A tyrosine on one of the target's helices offers a binder both an aromatic ring to lie against and a hydroxyl for hydrogen bonding, with valines and leucines nearby. The target is a TonB C-terminal domain-containing protein from Gemmatimonadota, and our binder is a nanobody. All structures and binding effects here are computed, and none has been tested experimentally.

Target sequence: MRWSFSRLALCAVAAACVTTTTRAWLPSPANPTYTTTTAEPVLAEYVRLQCEVLRKAQHPDTGSARFVVDVDTSGTATRAELVRGTPDPLLDGVFGTVAAQLKFAAAPKAHREPVGIAYRCDGDRAHVTVTTPAR

Starting nanobody, numbered sequentially along the chain: EVQLVESGGGLVQAGGSLRLSCAASGFTLSDRPVYWYRQAPGKEREWVAAISSTGGTRYADSVKGRFTISRDNSKNTVYLQMNSLKPEDTAVYYCNVRDFDIRTGVPQYWGQGTQVTVSS

Predicted structure:
Amino acid sequence: MRWSFSRLALCAVAAACVTTTTRAWLPSPANPTYTTTTAEPVLAEYVRLQCEVLRKAQHPDTGSARFVVDVDTSGTATRAELVRGTPDPLLDGVFGTVAAQLKFAAAPKAHREPVGIAYRCDGDRAHVTVTTPAR
Amino acid sequence: EVQLVESGGGLVQAGGSLRLSCAASGFTLSDRPVYWYRQAPGKEREWVAAISSTGGTRYADSVKGRFTISRDNSKNTVYLQMNSLKPEDTAVYYCNVRDFDIRTGVPQYWGQGTQVTVSS
């Protein structure tokens, strides 16, 4: 019982079948890191391109995703995991890629940061907000 | 050199079917979203279908149920299966690949297009 259907069910064995799907992104060390503020214009450009796709598919002009980002003691993201996606899984991938490139303040212990990414399509423009807890 | 080449267009009667191909060379499609667009004479280019790197698909309402986008990573190719074709589907069809590179933004690649003509 070993098929490409791992997304549907992995466990004929366990009472609580867990459908595992890769919803996590790893940073690329070759890429620069960004703050939430410097990430927003890059995300907005990609969302702008998606606004036509969303409109033509009759999806809402707004949406958001939530991630949990693993952060080491230097403040470097090591993994971003999707908790709740947008209506458009193509945007989830872009948002996850950026969430994995965020830089946080250094801390005494590795920890997990909730990150929200919200978008709005406005004609031929797009707006993106990246929200993290204070610290 | 990076190239996208569309093929499979042609003349077909209404109600017929065509399968378009978008083959990439010089880079790999498997980890990138791929989009189909079309442009009819005298009209703006419009989005038709998309497939994500994980296989999720999206369709414009005007083609939903008739068109199917798919990916064959072993051939580095994306397909658009077009069934129940109508004269209003007449257009040049373009393949678009977008990449997201946090350093350089959103580079895009476009093919040259393939003509689809649906006669009554």

At the start, binder Y35 hydrogen-bonds to that tyrosine, target Y46. CDR2 lies near target L90, and CDR3 reaches toward target V42 and Y34. Each variant is made from the best design so far, the working design, and compared with it.

## Variant 1: S52→K, Y59→H

With S52→K and Y59→H in CDR2, the binder is predicted to fall far short of the working design. Binder S52 originally rests on target L90, while Y59 grazes target A57. The variant cannot be placed reliably. Lysine may be too long and charged beside that leucine, but the effects cannot be separated. We keep neither.

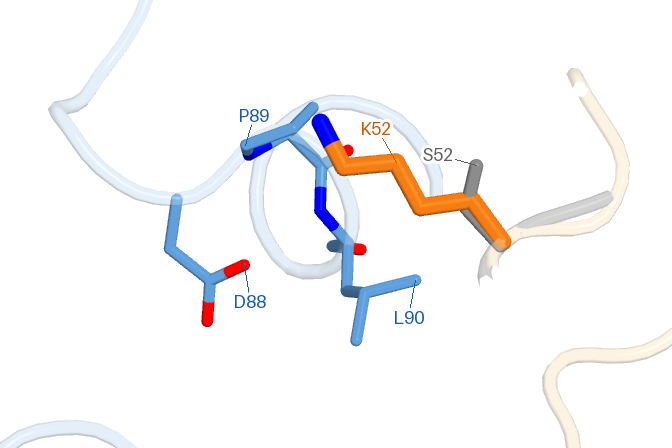
S52→K overlaid on the earlier pose near target D88, P89 and L90, with the old side chain gray, the new orange and target residues blue. The close-ups each come from a single predicted structure, whose polar contacts are dashed; a bond that most other predictions lack is treated as absent in the text.

## Variant 2: S53→P, F100→L

Following S53→P and F100→L, the nanobody is predicted to bind more strongly. In CDR3, leucine retains target V42 and Y46 but gives up V94, T97 and V98 as the pose shifts. Binder position 53 makes no lasting contact either way, though proline may stiffen CDR2. The contacts alone do not explain the gain. Both mutations carry forward.

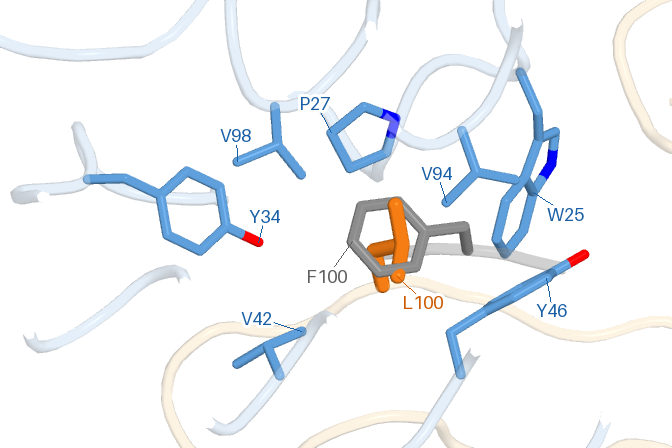
F100→L among target Y34, V42, Y46, V94 and V98.

## Variant 3: R98→F, T104→W

Modelled binding strength for R98→F with T104→W, both in CDR3, is far lower. Binder R98 lies against target Y46 and L49 and hydrogen-bonds to Q50, whereas T104 has no stable partner. Phenylalanine cannot make that bond, and the added rings may crowd the loop, but no dependable pose emerges. Both are dropped.

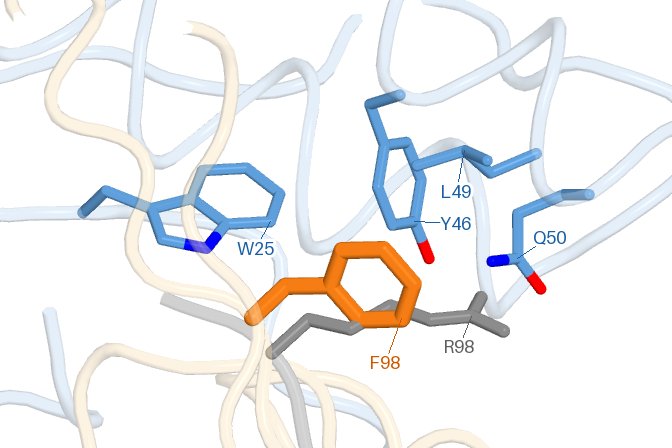
R98→F near target Y46, L49 and Q50.

## Variant 4: R32→N, L100→M

The R32→N and L100→M mutations severely compromise predicted affinity. Binder R32, in CDR1, only brushes target W25, while L100 sits on target V42 and Y46. Flexible methionine may fit there less snugly than branched leucine, though the variant's placement is uncertain and either change could be responsible. The working design stands.

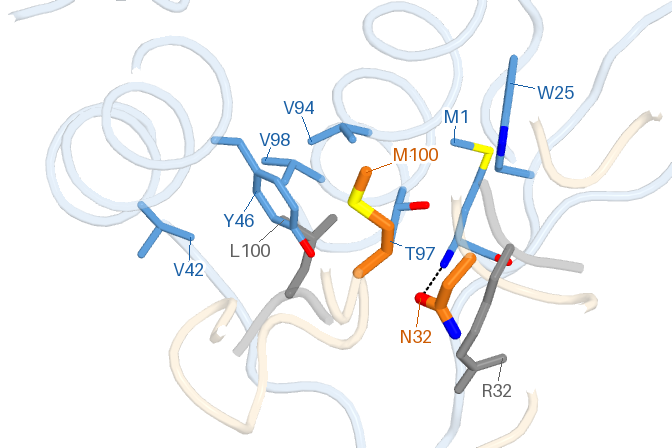
L100→M and R32→N with target W25, V42, Y46 and V94.

## Variant 5: D31→N, T54→D

For D31→N with T54→D, the computed change in binding is a large decrease. The pair moves a negative charge from CDR1 to CDR2. Beforehand, binder D31 skims target W25 and T54 has no persistent contact; afterward, the pose is unresolved. These contacts do not explain the loss, and we discard the pair.

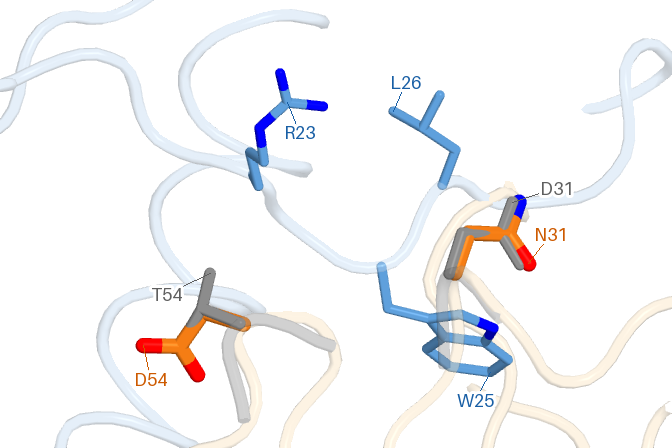
D31→N and T54→D overlaid on the earlier pose near target R23, W25 and L26.

## Variant 6: R58→I

With R58→I, the binder is predicted to outperform the working design by a wide margin. This CDR2 arginine lies against target H59 and P89. In a shifted pose, isoleucine meets target V53, P89 and L90. A compact hydrocarbon side chain probably suits this nonpolar patch better than a long, charged one. We keep I58.

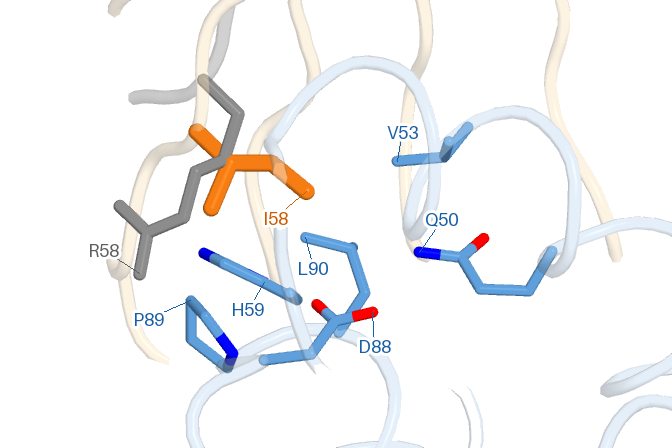
R58→I among target V53, H59, D88, P89 and L90.

## Variant 7: Y35→V

Following Y35→V, the nanobody is expected to bind far more weakly. Binder Y35, in CDR1, hydrogen-bonds to target Y46 and Q50 and presses against Q50 and V53. Valine has neither the reach nor the hydroxyl, which may be why no convincing pose appears. Tyrosine stays.

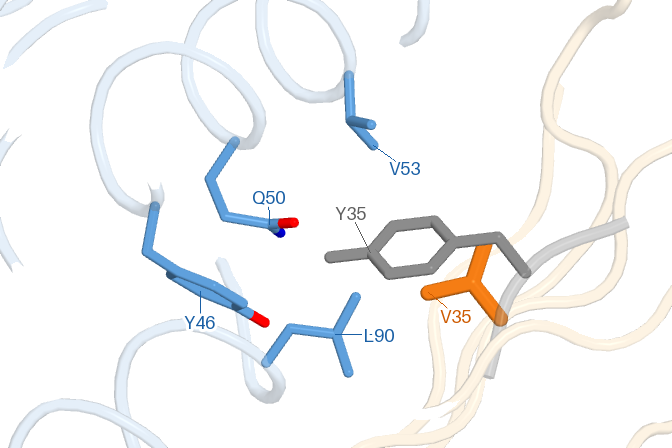
Y35→V near target Y46, Q50, V53 and L90.

## Variant 8: P33→A, Q108→I

Predicted binding strength for P33→A with Q108→I is much lower. Binder position 33, in CDR1, loses its light touch on target Y46, L90 and V94, and position 108, in CDR3, leaves target L49. As the pose moves, binder Y35 and I58 lose target V53, and binder L100 loses target V94. The damage seems to spread beyond the mutated sites, and we keep neither change.

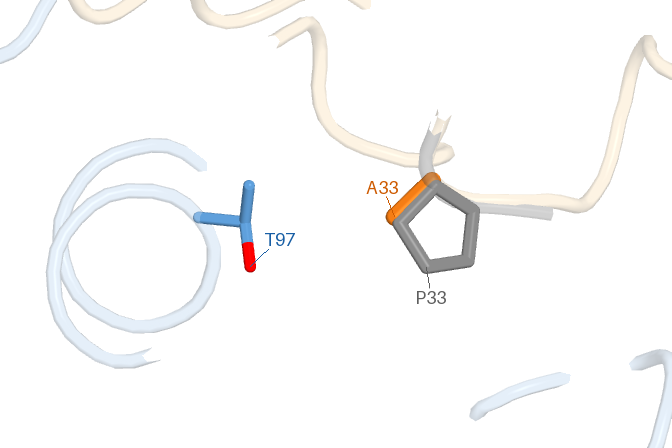
P33→A near target T97, with the old binder overlaid on the new pose.

## Variant 9: A50→W, D101→I

The A50→W and D101→I mutations sharply reduce modelled affinity. In CDR2, tryptophan reaches only target L90, as alanine does. In CDR3, position 101 still grazes target V42 but no longer Y34. The pose shifts, and binder Y35, I102 and V106 lose their packing against target Q50, Y34 and L49, respectively. Added bulk may be displacing the binder. Both are set aside.

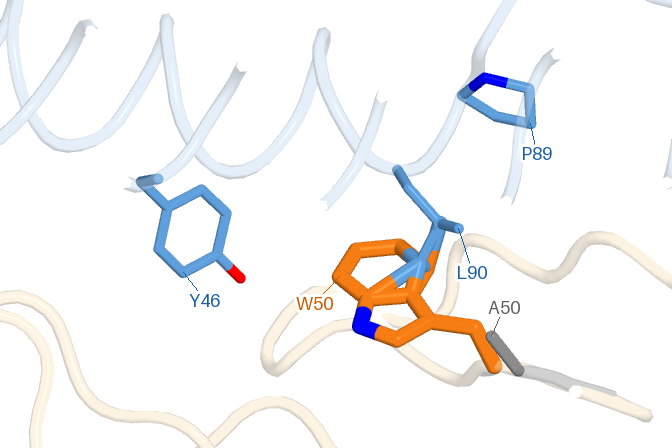
A50→W beside target Y46, P89 and L90.

## Variant 10: P33→K, S52→R

For P33→K with S52→R, the predicted change in binding is a steep decrease. Both original binder residues touch target L90, the proline only lightly, and the variant has no reliable pose. As in variant 1, long, positive side chains may be unwelcome by this leucine, though neither variant isolates that effect. The working design is unchanged.

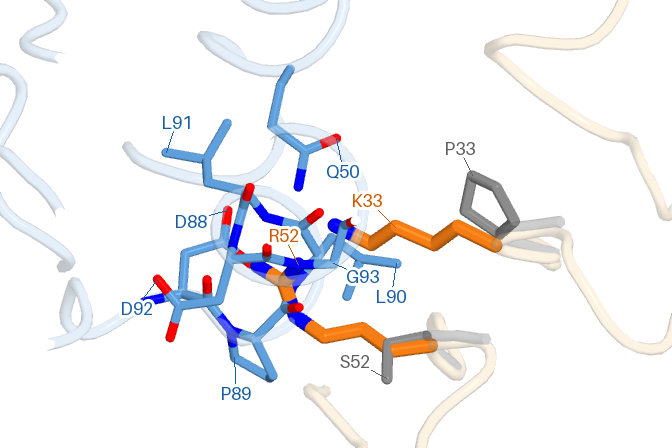
P33→K and S52→R overlaid on the earlier pose near target Q50, D88, L90 and G93.

## Variant 11: Y35→F, A50→G

With Y35→F and A50→G, the binder is predicted to underperform badly. Phenylalanine preserves the ring but lacks the hydroxyl for bonding to target Y46 and Q50, while glycine removes the methyl group resting on target L90. Either loss could matter, and the new pose is too uncertain to read. We retain Y35 and A50.

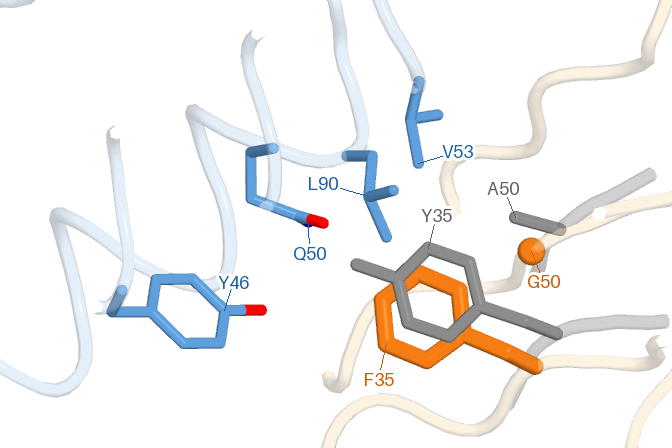
Y35→F and A50→G with target Y46, Q50, V53 and L90.

## Variant 12: Y59→L, G105→Q

Following Y59→L and G105→Q, computed binding is far weaker. Binder position 59 still brushes target A57, position 105 loses faint contact with target V42 and E45, and binder L100 gains packing against target Y46. Such small differences hardly explain the drop, although CDR3 may need glycine's backbone freedom. Neither carries forward.

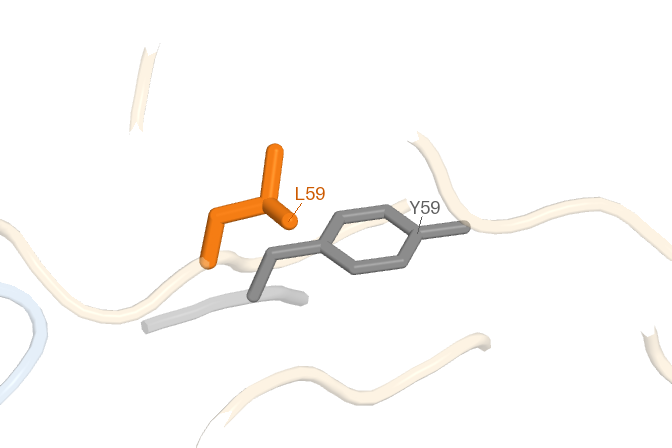
Y59→L, with no target residue close enough to draw.

## Variant 13: T54→D, R98→I

Predicted binding strength for T54→D with R98→I is higher. Binder D54 keeps threonine's contact with target W25 and turns simple packing against R23 into a salt bridge. Binder I98 keeps target Y46 and adds L49. Elsewhere, binder D31 gains a hydrogen bond to target N31 and S52 reaches target G93, while some packing on target V53 and L49 is lost.

Both mutations look chemically apt, so neither gets sole credit, and we keep both. Recall that T54→D also appears in variant 5, with another partner and background: a failed pair need not condemn each member.

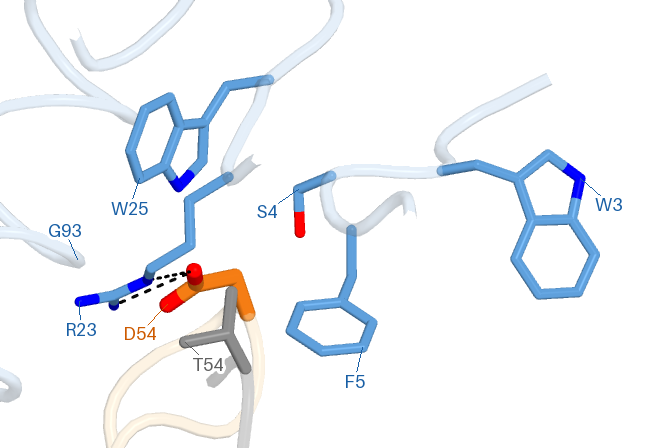
T54→D near target F5, R23, W25 and G93.

## Variant 14: R32→L

The R32→L mutation compromises predicted affinity. Binder R32 now hydrogen-bonds to N31 in a target loop, whereas leucine finds no lasting contact. Since this is a single change, the missing polar contact is a reasonable explanation. Arginine stays.

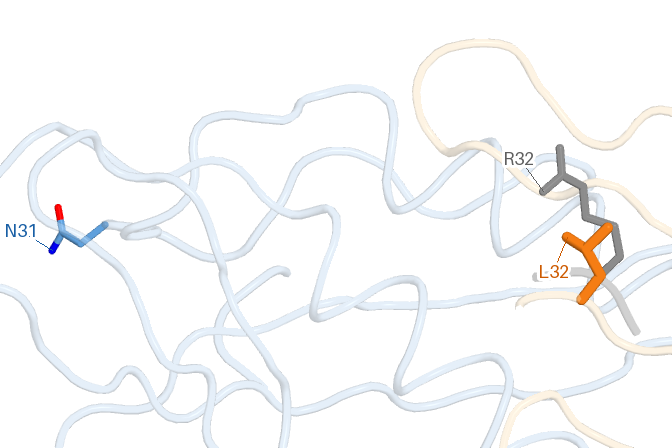
R32→L beside target N31.

## Variant 15: Y35→L

For Y35→L, the expected change in binding is a large decrease. Binder Y35 still bonds to target Y46 and Q50, and now leans on Q50 and L90. Leucine is larger than valine yet also yields no trustworthy pose, suggesting that nonpolar bulk alone is insufficient. We keep tyrosine.

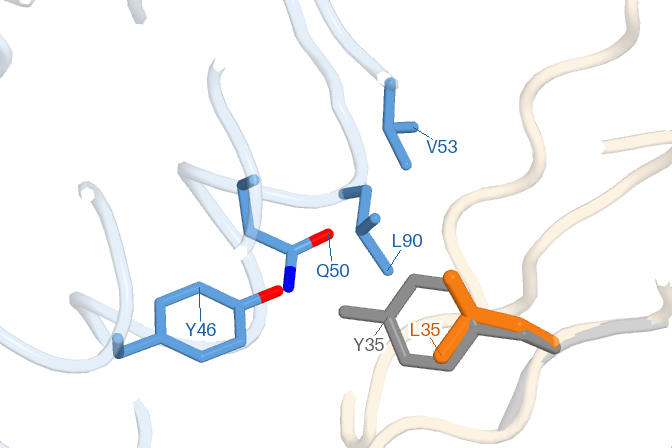
Y35→L overlaid on the earlier pose near target Y46, Q50, V53 and L90.

## Variant 16: I102→L

With I102→L, the binder is predicted to perform about like the working design. Both isomers, in CDR3, lie against target Y34, T38 and V42, although binder D101 loses target P32. This patch apparently accepts either branching pattern. With no clear gain, I102 remains.

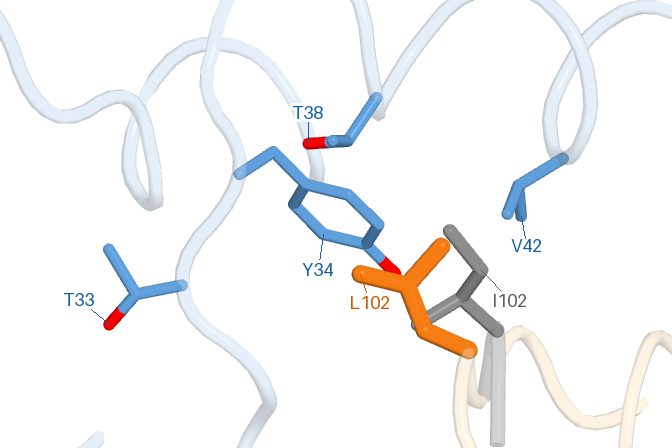
I102→L against target Y34, T38 and V42.

## Variant 17: D101→P, V106→N

Following D101→P and V106→N, the nanobody is predicted to bind much more weakly. Binder D101 ordinarily touches target P32, and V106 covers target V42, E45 and Y46. Proline may distort CDR3, and asparagine brings a polar group to a largely nonpolar contact, but without a settled pose both ideas remain inferences. Neither mutation is kept.

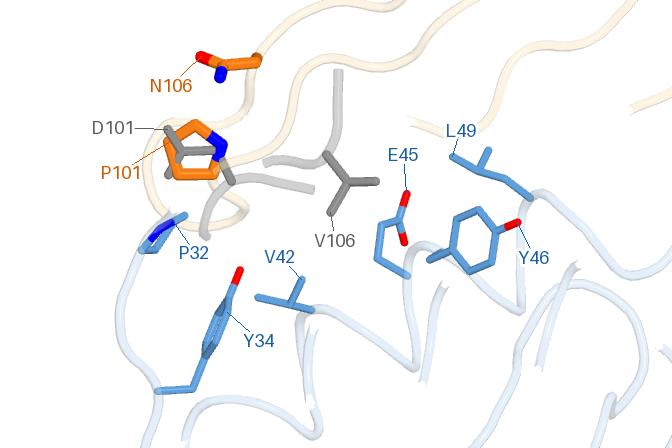
V106→N and D101→P overlaid on the earlier pose near target P32, V42, E45 and Y46.

## What this target wants

The best design overall is variant 13, carrying S53→P, T54→D, R58→I, R98→I and F100→L. It is predicted to bind far better than the start, with a confidently modelled interface.

Final sequence: EVQLVESGGGLVQAGGSLRLSCAASGFTLSDRPVYWYRQAPGKEREWVAAISPDGGTIYADSVKGRFTISRDNSKNTVYLQMNSLKPEDTAVYYCNVIDLDIRTGVPQYWGQGTQVTVSS

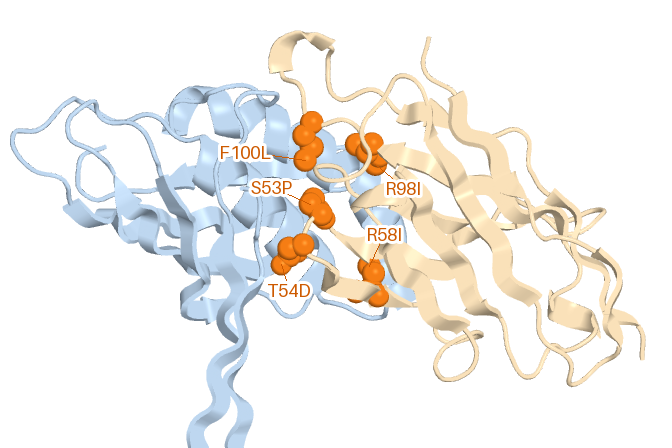
The whole final complex, with the target pale blue, the binder pale orange and side chains that differ from the start as orange spheres.

The predictions favor a polar anchor surrounded by modest nonpolar side chains. The anchor is binder Y35, bonded to target Y46 and Q50. Binder I58, the clearest single improvement, covers target P89 and L90. In CDR3, branched I98, L100, I102 and V106 spread over target V42, Y46 and L49, with leucine equally acceptable at 102.

Around target L90 and V94, the favored design keeps compact binder residues: P33, A50, S52 and P53. It also pairs binder R32 with target N31, and the acidic binder residues D31 and D54 with target R2 and R23.

The predictions argue most directly against replacing binder Y35 or removing the hydrogen bond from R32. More tentatively, since the evidence comes from paired mutations, they discourage bulky or positive side chains beside target L90, and added aromatic bulk or backbone restriction in CDR3.